Side-chain choices for an antibody Fv against UPF0102 protein SynPROS91_01528

An arginine on a short loop between two strands is the most distinctive residue of this site, lying where the heavy and light variable domains of the antibody (VH and VL) meet. It belongs to our target, UPF0102 protein SynPROS91_01528 from Synechococcales, and has a tyrosine beside it and an arginine-rich helical surface nearby. All structures and binding outcomes here are computed estimates, and none has been measured.

The target sequence is: MVESTSSCRVLLPHSQVRGAQAERYVKEILLRHGWRLLEHNWSCRYGEIDLLLTKQSFPNRRLLVVEVKARRRSGLDGWGLAAFHPAKRRRLARTVRCWQAANPWSEDSYFEVVLALVALPVQRHCVRWFRIDELDRVSR

The starting Fv is: VH: EVQLVESGGGLVQPGGSLRLSCAASGFTFSDYNMNWVRQAPGKGLEWVSWINSDSSRIYYADSVKGRFTISRDNAKNSLSLQMNSLRDEDTAVYYCARDIDILAPYYIDVWGQGTTVTVSS VL: DIQMTQSPSSVSASVGDRVTITCRASQGIYEELAWYQQKPGKAPKFLIYAISNLASGVPSRFSGSGSGTDFTLTISSLQPEDFATYYCLQVLSDKLTFGGGTKVEIK

Structure prediction before any mutation:
Amino acid sequence: MVESTSSCRVLLPHSQVRGAQAERYVKEILLRHGWRLLEHNWSCRYGEIDLLLTKQSFPNRRLLVVEVKARRRSGLDGWGLAAFHPAKRRRLARTVRCWQAANPWSEDSYFEVVLALVALPVQRHCVRWFRIDELDRVSR
Amino acid sequence: EVQLVESGGGLVQPGGSLRLSCAASGFTFSDYNMNWVRQAPGKGLEWVSWINSDSSRIYYADSVKGRFTISRDNAKNSLSLQMNSLRDEDTAVYYCARDIDILAPYYIDVWGQGTTVTVSS
Amino acid sequence: DIQMTQSPSSVSASVGDRVTITCRASQGIYEELAWYQQKPGKAPKFLIYAISNLASGVPSRFSGSGSGTDFTLTISSLQPEDFATYYCLQVLSDKLTFGGGTKVEIK
Repeated sequence: MVESTSSCRVLLPHSQVRGAQAERYVKEILLRHGWRLLEHNWSCRYGEIDLLLTKQSFPNRRLLVVEVKARRRSGLDGWGLAAFHPAKRRRLARTVRCWQAANPWSEDSYFEVVLALVALPVQRHCVRWFRIDELDRVSR
Repeated sequence: EVQLVESGGGLVQPGGSLRLSCAASGFTFSDYNMNWVRQAPGKGLEWVSWINSDSSRIYYADSVKGRFTISRDNAKNSLSLQMNSLRDEDTAVYYCARDIDILAPYYIDVWGQGTTVTVSS
Repeated sequence: DIQMTQSPSSVSASVGDRVTITCRASQGIYEELAWYQQKPGKAPKFLIYAISNLASGVPSRFSGSGSGTDFTLTISSLQPEDFATYYCLQVLSDKLTFGGGTKVEIK
């Protein structure tokens, strides 16, 4: 046992600090655009949801599931969907279904799933958004 | 051959404790999530508890929460169920059971033979 | 919690009969449903997963169907070895729930 704090805040590994900063930034963007936060780091047997938000809409309530990935350096390959492997997409889809089971009121809502790629350091225009269509195949 | 072998069942008085064990063989135990499922005499199946491969996530049925503790030792290929504050309604055959795959829905695919727990005055 | 209701609780049938067992979920569970067969004195045996996929070694006379909340297990031509109790299981939620079981008796 090497590192401990006696009277200070918990020290986190640099990669965890960057991930939390990216999630907070993405959250704040969505809040400013009229979304309301429902879940932050929600989990079940199948996995975790980084952010889940809602916005009123006619005829159905909208629910937005956001996966946040932070990258220290931007690059063509590092900013593509290659960072969101098919196996991870399937796990996220099952996790969303688990959330829906725990929240039956959401049955008539329109769900959208997006990947937010964040280029560190956090600054204006550091986020690229990708809609994830293959989550519709979760049962396979 | 994939096998799960339960042990540790027996007769115990209400309020007592018992520890069940399950020995796994024929597969890489540390790659799989595990369950305990029980069946009271003449009754249906009841899921009891679940633990993922590295013990980082654990869930219990409401009927046993706070009294039962699931654990695993991946170095020994063993699953355990510590049962405390036992009640008459805990009388059942207890099965050790494995999930099919960590990348699919967690269907139970392999069952042990069961070990019998009887809680009686 | 998700409740699973099976019907009938028991059925008596002859060899060669078509037997249908139903399972109803208290809310939608998508395709996250399995069926198990249990013979007297034995552990349950994995039969069907994801509504309609047969587990390894399961005879083709077994089939599953359904969607959402209503699911069916069918034995197209009952054989003597099919005398057993059948259970459905939902695996969508963190708290797994079995149906109450359907006992199939061979006349």

Numbering runs sequentially along each chain and follows no antibody scheme. The loop residues are target Arg45 and Tyr46, and the helical surface runs from Arg90 to Pro104. Each variant makes one substitution in the incumbent, the best design so far, and is judged against it.

We begin with VH Y106H, in CDR-H3. Tyr106 rests against target Arg45 and Tyr46, and its backbone hydrogen-bonds to Tyr46. Following Y106H, predicted binding is reduced, and the incumbent stays. The variant has no reliable pose, so we can only infer that the smaller, more polar imidazole covers the loop less well.

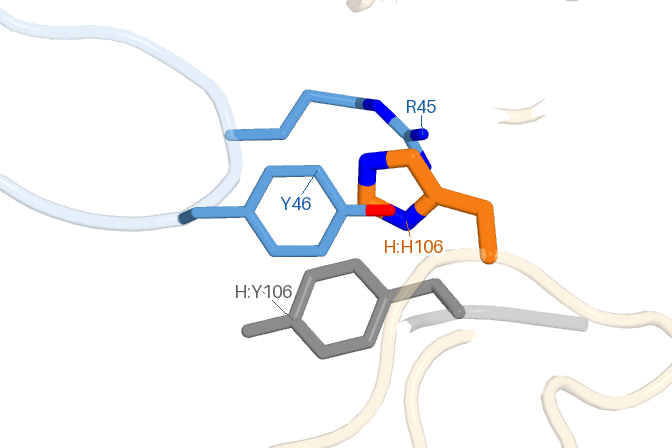
VH Y106H is laid onto the incumbent's pose, with the old side chain gray, the new one orange, and target Arg45 and Tyr46 blue. Each close-up shows one of several predicted models, with close polar atoms joined by dashes; the text goes by what most predictions agree on, which may be fewer bonds.

VH Y106P replaces the same tyrosine, with its packing and backbone bond, by proline. In the model, this renders the binder less sticky toward the target, and Tyr106 remains. No dependable pose emerges. Proline lacks an amide hydrogen and restricts the backbone, so it may disturb the main chain as well as give up the packing.

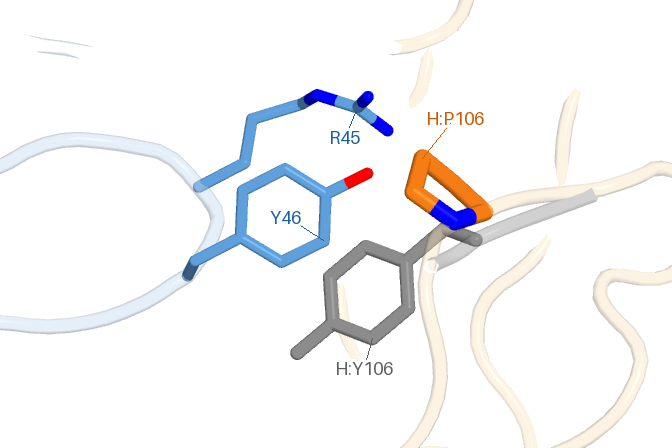
VH Y106P is laid onto the incumbent's pose beside target Arg45 and Tyr46.

VH R57T takes us to CDR-H2, where Arg57 hydrogen-bonds to the backbone of target Cys44, lies against Gly47 and forms a salt bridge with Glu48. By prediction, R57T is likely a setback, and it is dropped. Its contacts are uncertain, but threonine is probably too short to span this stretch of the target.

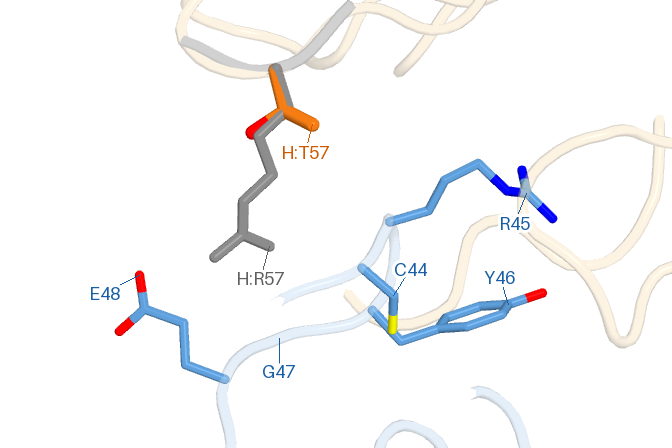
VH R57T is overlaid on the incumbent's pose along target Cys44 to Glu48.

VL L92W alters a CDR-L3 leucine that sits against Arg97 and Ala101 on the target's helical surface. L92W appears to impair modelled binding, so leucine stays. The variant cannot be placed with confidence. A plausible reading is that the indole is too bulky for a space that accommodates leucine.

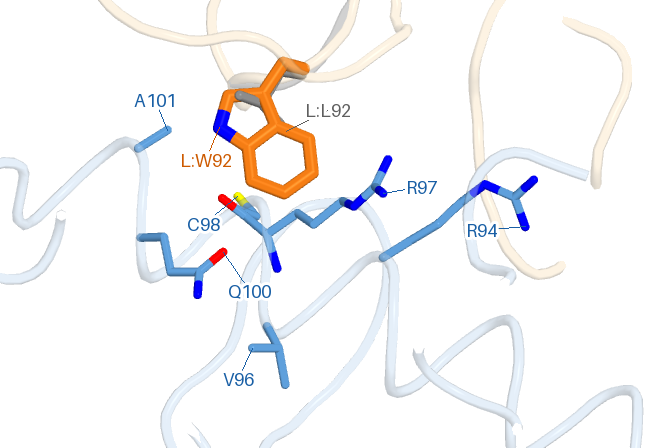
VL L92W is overlaid on the incumbent's pose near target Arg94, Arg97, Cys98 and Ala101.

In the same CDR, VL D94F replaces an aspartate that touches target Cys44 and Arg45 and hydrogen-bonds to the Arg45 backbone. Against the target, the D94F form is predicted to perform worse than the incumbent and is set aside. There is no trustworthy pose, though a phenyl ring cannot reproduce the carboxylate's hydrogen bond, which may account for the loss.

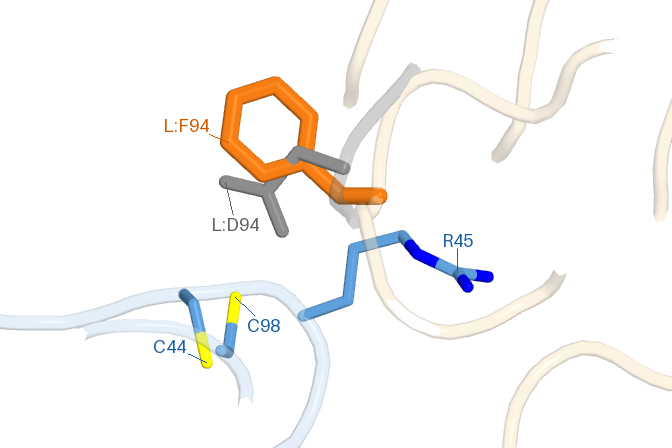
VL D94F is placed on the incumbent's pose with target Cys44, Arg45 and Cys98.

VH W50Y exchanges one aromatic residue for another in CDR-H2, where Trp50 lies against target Arg45. Following W50Y, computed binding is reduced, and tryptophan is retained. The geometry is unresolved, but an indole offers arginine a broader face than a phenol does, and that may matter here.

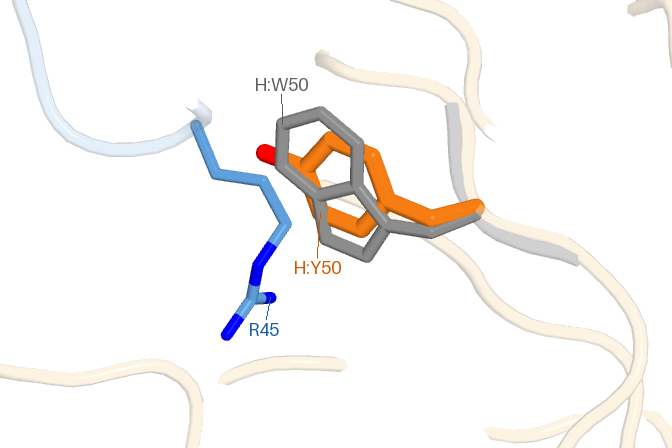
VH W50Y is placed on the incumbent's pose next to target Arg45.

VH R57Y returns to the arginine that contacts target Cys44, Gly47 and Glu48. R57Y is expected to make the binder less sticky, so the starting design is still the incumbent. Again the pose is unreliable. Since both a small and a large neutral residue fall short, arginine's charge or flexible reach probably matters more than bulk.

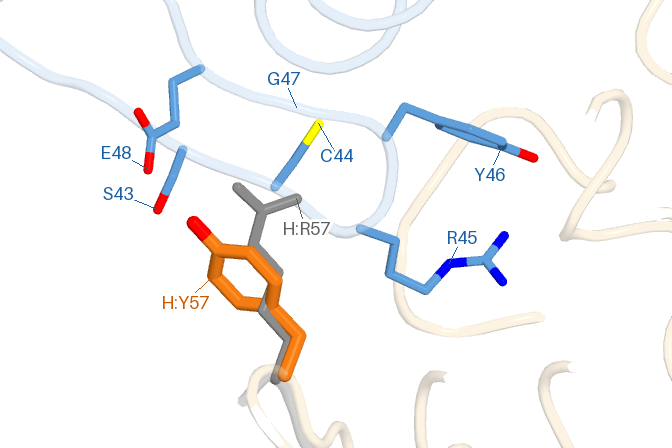
VH R57Y is laid onto the incumbent's pose along target Ser43 to Glu48.

VH L103D puts an acid into CDR-H3, at a leucine whose backbone hydrogen-bonds to target Arg94. L103D is likely an improvement in predicted binding, and this variant becomes the incumbent. Asp103 has no consistent target partner in this model. Elsewhere, VH Tyr59 gains hydrogen bonds to the backbone of target Ser43 and Cys44, while VH Arg57 loses its salt bridge with target Glu48. These contacts do not clearly explain the gain, though general attraction to the arginine-rich surface may contribute.

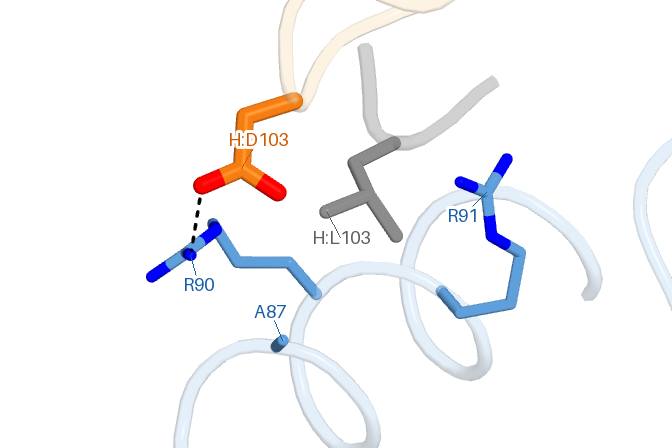
VH L103D is shown with target Ala87, Arg90 and Arg91.

VH P105I changes a nearby proline that rests on target Tyr46 and Arg94. P105I appears to improve computed binding greatly and is carried forward alongside Asp103. Ile105 lies against target Arg94, and its neighbour VH Ala104 now touches target Arg90 and makes a backbone hydrogen bond to Arg91. Because the added contacts are next door, we may infer that removing proline's constraint lets CDR-H3 settle against the helix.

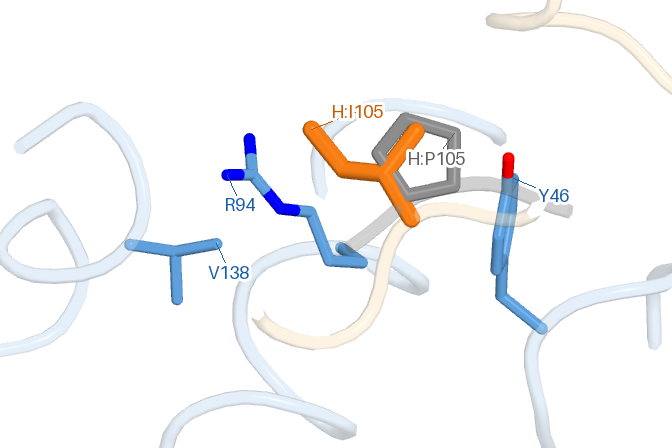
VH P105I is shown with target Tyr46, Arg94 and Val138.

VL V91R concerns a CDR-L3 valine whose backbone hydrogen-bonds to target Arg45 and Tyr46. The V91R form is predicted to perform far worse than the incumbent and is discarded. No credible pose is found. A long, positive side chain could both crowd the target loop and repel Arg45, disrupting bonds that depend on close backbone approach.

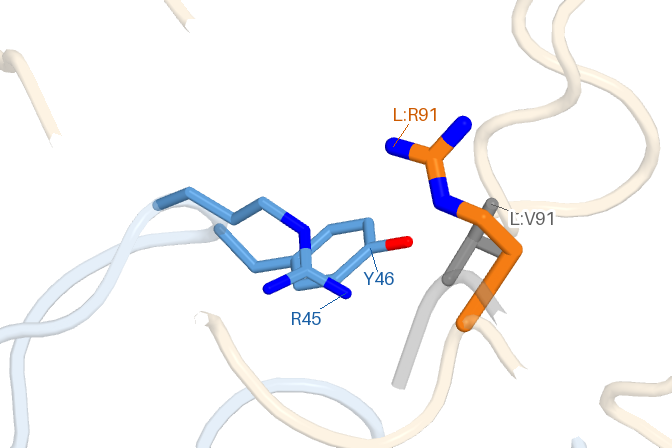
VL V91R is shown with target Arg45 and Tyr46.

VL Y30H moves us to CDR-L1, where Tyr30 leans on target Arg97 and hydrogen-bonds to Gln100. Following Y30H, predicted binding is essentially unaltered, and the incumbent stands. His30 keeps the contact with Arg97 but not the bond to Gln100, suggesting that this bond contributes little.

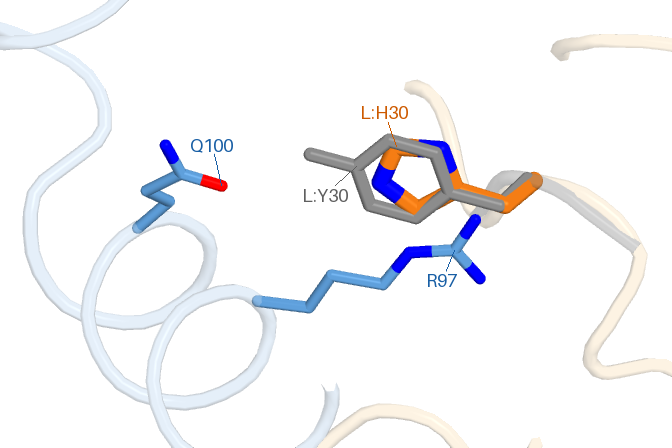
VL Y30H is shown with target Arg97 and Gln100.

VH D103Y replaces the introduced aspartate, which in the incumbent only grazes target Arg94 and Arg140. As modelled, D103Y renders the binder less sticky, so Asp103 stays. Tyr103 merely brushes target Arg90. The backbones of VL Val91 and Leu92 gain hydrogen bonds to target Arg94, but that arginine loses its packing with VH Ile105 and its salt bridge with VL Glu31, and VH Ala104 loses its bond to target Arg91. Aspartate outranks both leucine and tyrosine here, which points to a benefit from negative charge.

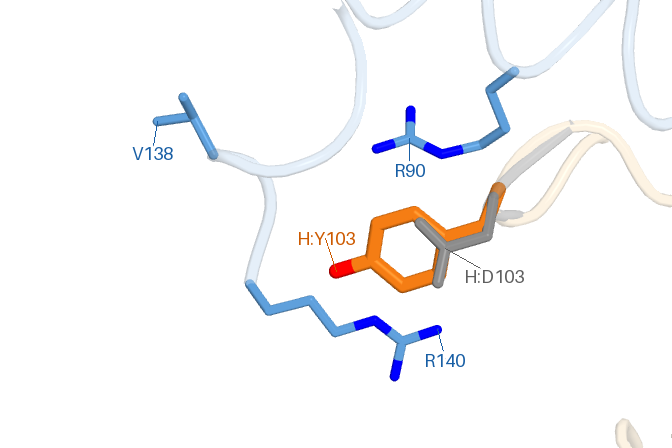
VH D103Y is shown with target Arg90, Val138 and Arg140.

VL Y30V puts a small branched residue in place of the tyrosine that meets target Arg97 and Gln100. Computationally, Y30V is likely a wash, and it is not adopted. Val30 still touches Arg97, while VL Glu31 gains packing against target Arg94 and loses its salt bridge to Arg97. With tyrosine, histidine and valine about equal, this position seems tolerant.

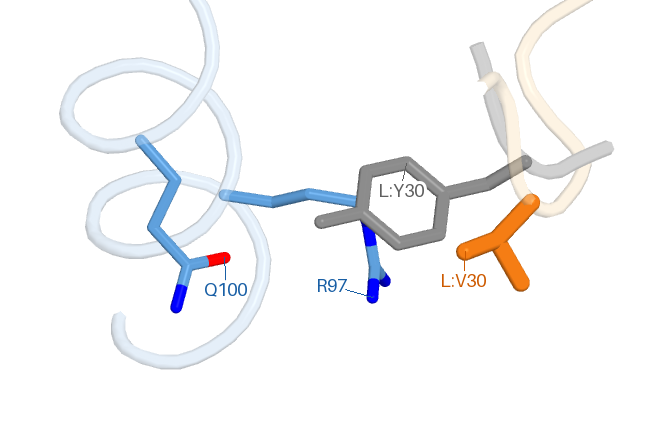
VL Y30V is shown with target Arg97 and Gln100.

VL E32V removes a CDR-L1 glutamate that forms salt bridges with target Arg94 and Arg97. E32V appears to have no appreciable effect on predicted binding, leaving the incumbent in place. Val32 makes only glancing contact with target Tyr46 and Arg97, and VL Glu31 loses its bridge to target Arg94. Perhaps the salt bridges of Glu32 do little more than repay the cost of stripping water from the charges.

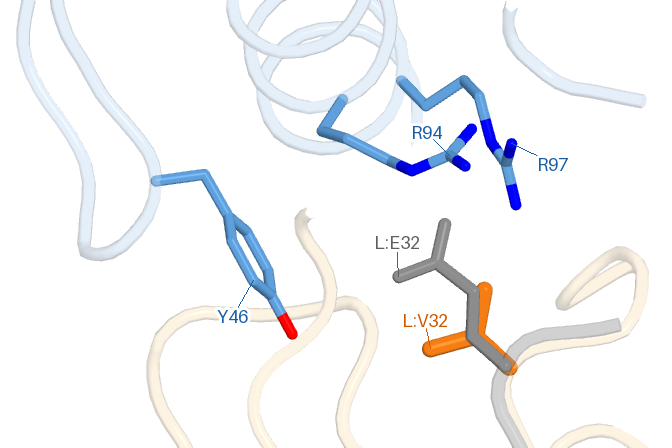
VL E32V is shown with target Tyr46, Arg94 and Arg97.

VH A104D adds an acid to CDR-H3 where Ala104 fits against target Arg90 and Arg91 and bonds to Arg91 through its backbone. The A104D form is expected to perform worse than the incumbent, so alanine is kept. Asp104 forms salt bridges with both arginines and still lies against Arg91, but the backbone bond is gone. A small residue probably allows a close fit that is worth more than the added charge pairs.

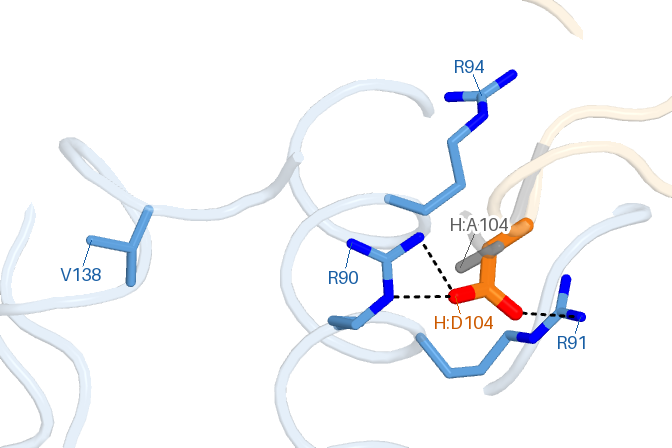
VH A104D is shown with target Arg90, Arg91, Arg94 and Val138.

VL E32F revisits the glutamate paired with target Arg94 and Arg97. Following E32F, predicted binding is enhanced, and the variant becomes the incumbent. Phe32 nestles against target Tyr46, Arg94 and Arg97. VH Ile105 gains contact with Tyr46, and target Arg45 gains a salt bridge from VH Asp99 and packing from VH Tyr106. In exchange, Arg45 loses a backbone bond from VL Ser93 and packing from VL Asp94, and VL Glu31 loses its bridge to target Arg97. Valine also removes the charge yet brings no gain, so the benefit probably comes from the ring filling space between the target's loop and helix.

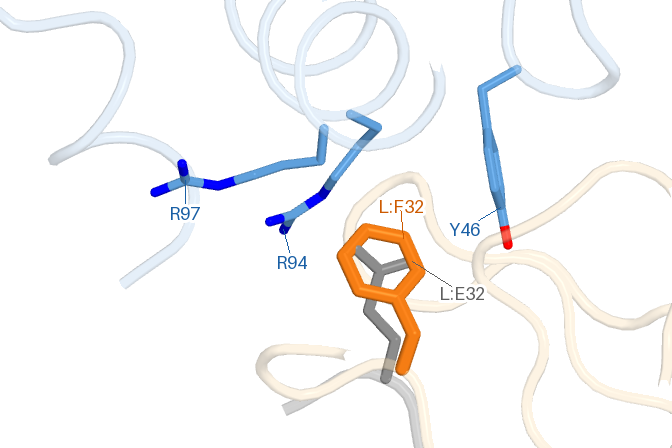
VL E32F is shown with target Tyr46, Arg94 and Arg97.

VH Y106L replaces a tyrosine that now lies against target Arg45, Tyr46 and Arg91, bonding to Tyr46 through its backbone and to Arg91 through its side chain. In the prediction, Y106L leaves the binder about as sticky as before, and the incumbent is retained. Leu106 packs against Arg45 and Tyr46 and makes backbone bonds to both, while VL Ser93 regains its bond to target Arg45. Hydrophobic coverage with an unconstrained backbone may be enough here, although histidine and proline are judged in the starting design, so the comparison is imperfect.

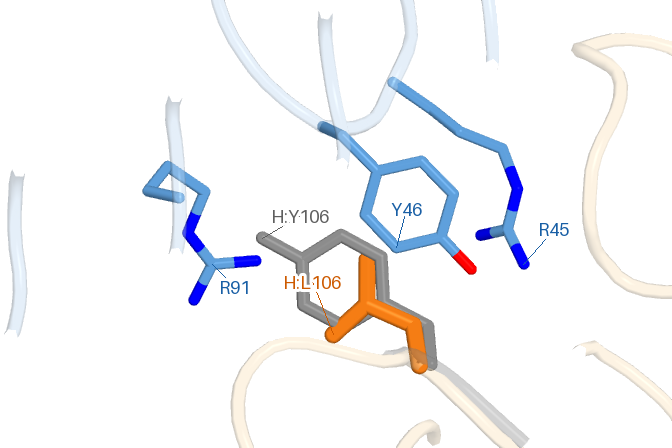
VH Y106L is shown with target Arg45, Tyr46 and Arg91.

The best design overall carries VH L103D, VH P105I and VL E32F. It is predicted to bind far better than the start, and its interface is modelled with confidence. In this complex VH Asp103 does form salt bridges, with target Arg90 and Arg94.

Its sequence is: VH: EVQLVESGGGLVQPGGSLRLSCAASGFTFSDYNMNWVRQAPGKGLEWVSWINSDSSRIYYADSVKGRFTISRDNAKNSLSLQMNSLRDEDTAVYYCARDIDIDAIYYIDVWGQGTTVTVSS VL: DIQMTQSPSSVSASVGDRVTITCRASQGIYEFLAWYQQKPGKAPKFLIYAISNLASGVPSRFSGSGSGTDFTLTISSLQPEDFATYYCLQVLSDKLTFGGGTKVEIK

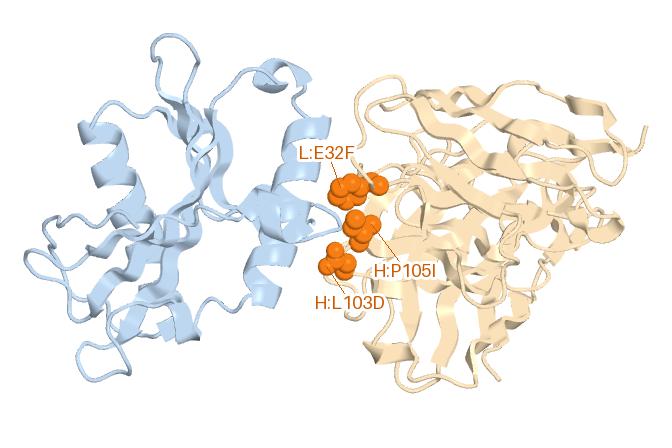
The whole complex shows the target in pale blue and the binder in pale orange, with VH L103D, VH P105I and VL E32F as orange spheres.

The predictions favor a binder that encloses the target's Arg45 and Tyr46 loop. That means tryptophan at VH 50, tyrosine or leucine at VH 106, a compact valine at VL 91 and a hydrogen-bonding aspartate at VL 94, with arginine at VH 57 reaching the adjoining target backbone. VH Tyr59, VH Asp99 and VL Leu96 also meet target Arg45, though no variant tests them.

Along the target's helical surface, they favor aspartate at VH 103, a small alanine at VH 104, isoleucine at VH 105, phenylalanine at VL 32 and leucine at VL 92, while VL 30 accepts several side chains. They argue most strongly against arginine at VL 91 and proline at VH 105. They also disfavor histidine or proline at VH 106, tyrosine at VH 50 or 103, threonine or tyrosine at VH 57, and large aromatics at VL 92 or 94. Although the site is rich in arginine, an acid is favored only at certain positions: at VH 104 and VL 32, the predictions prefer a nonpolar side chain that fits to one that makes salt bridges.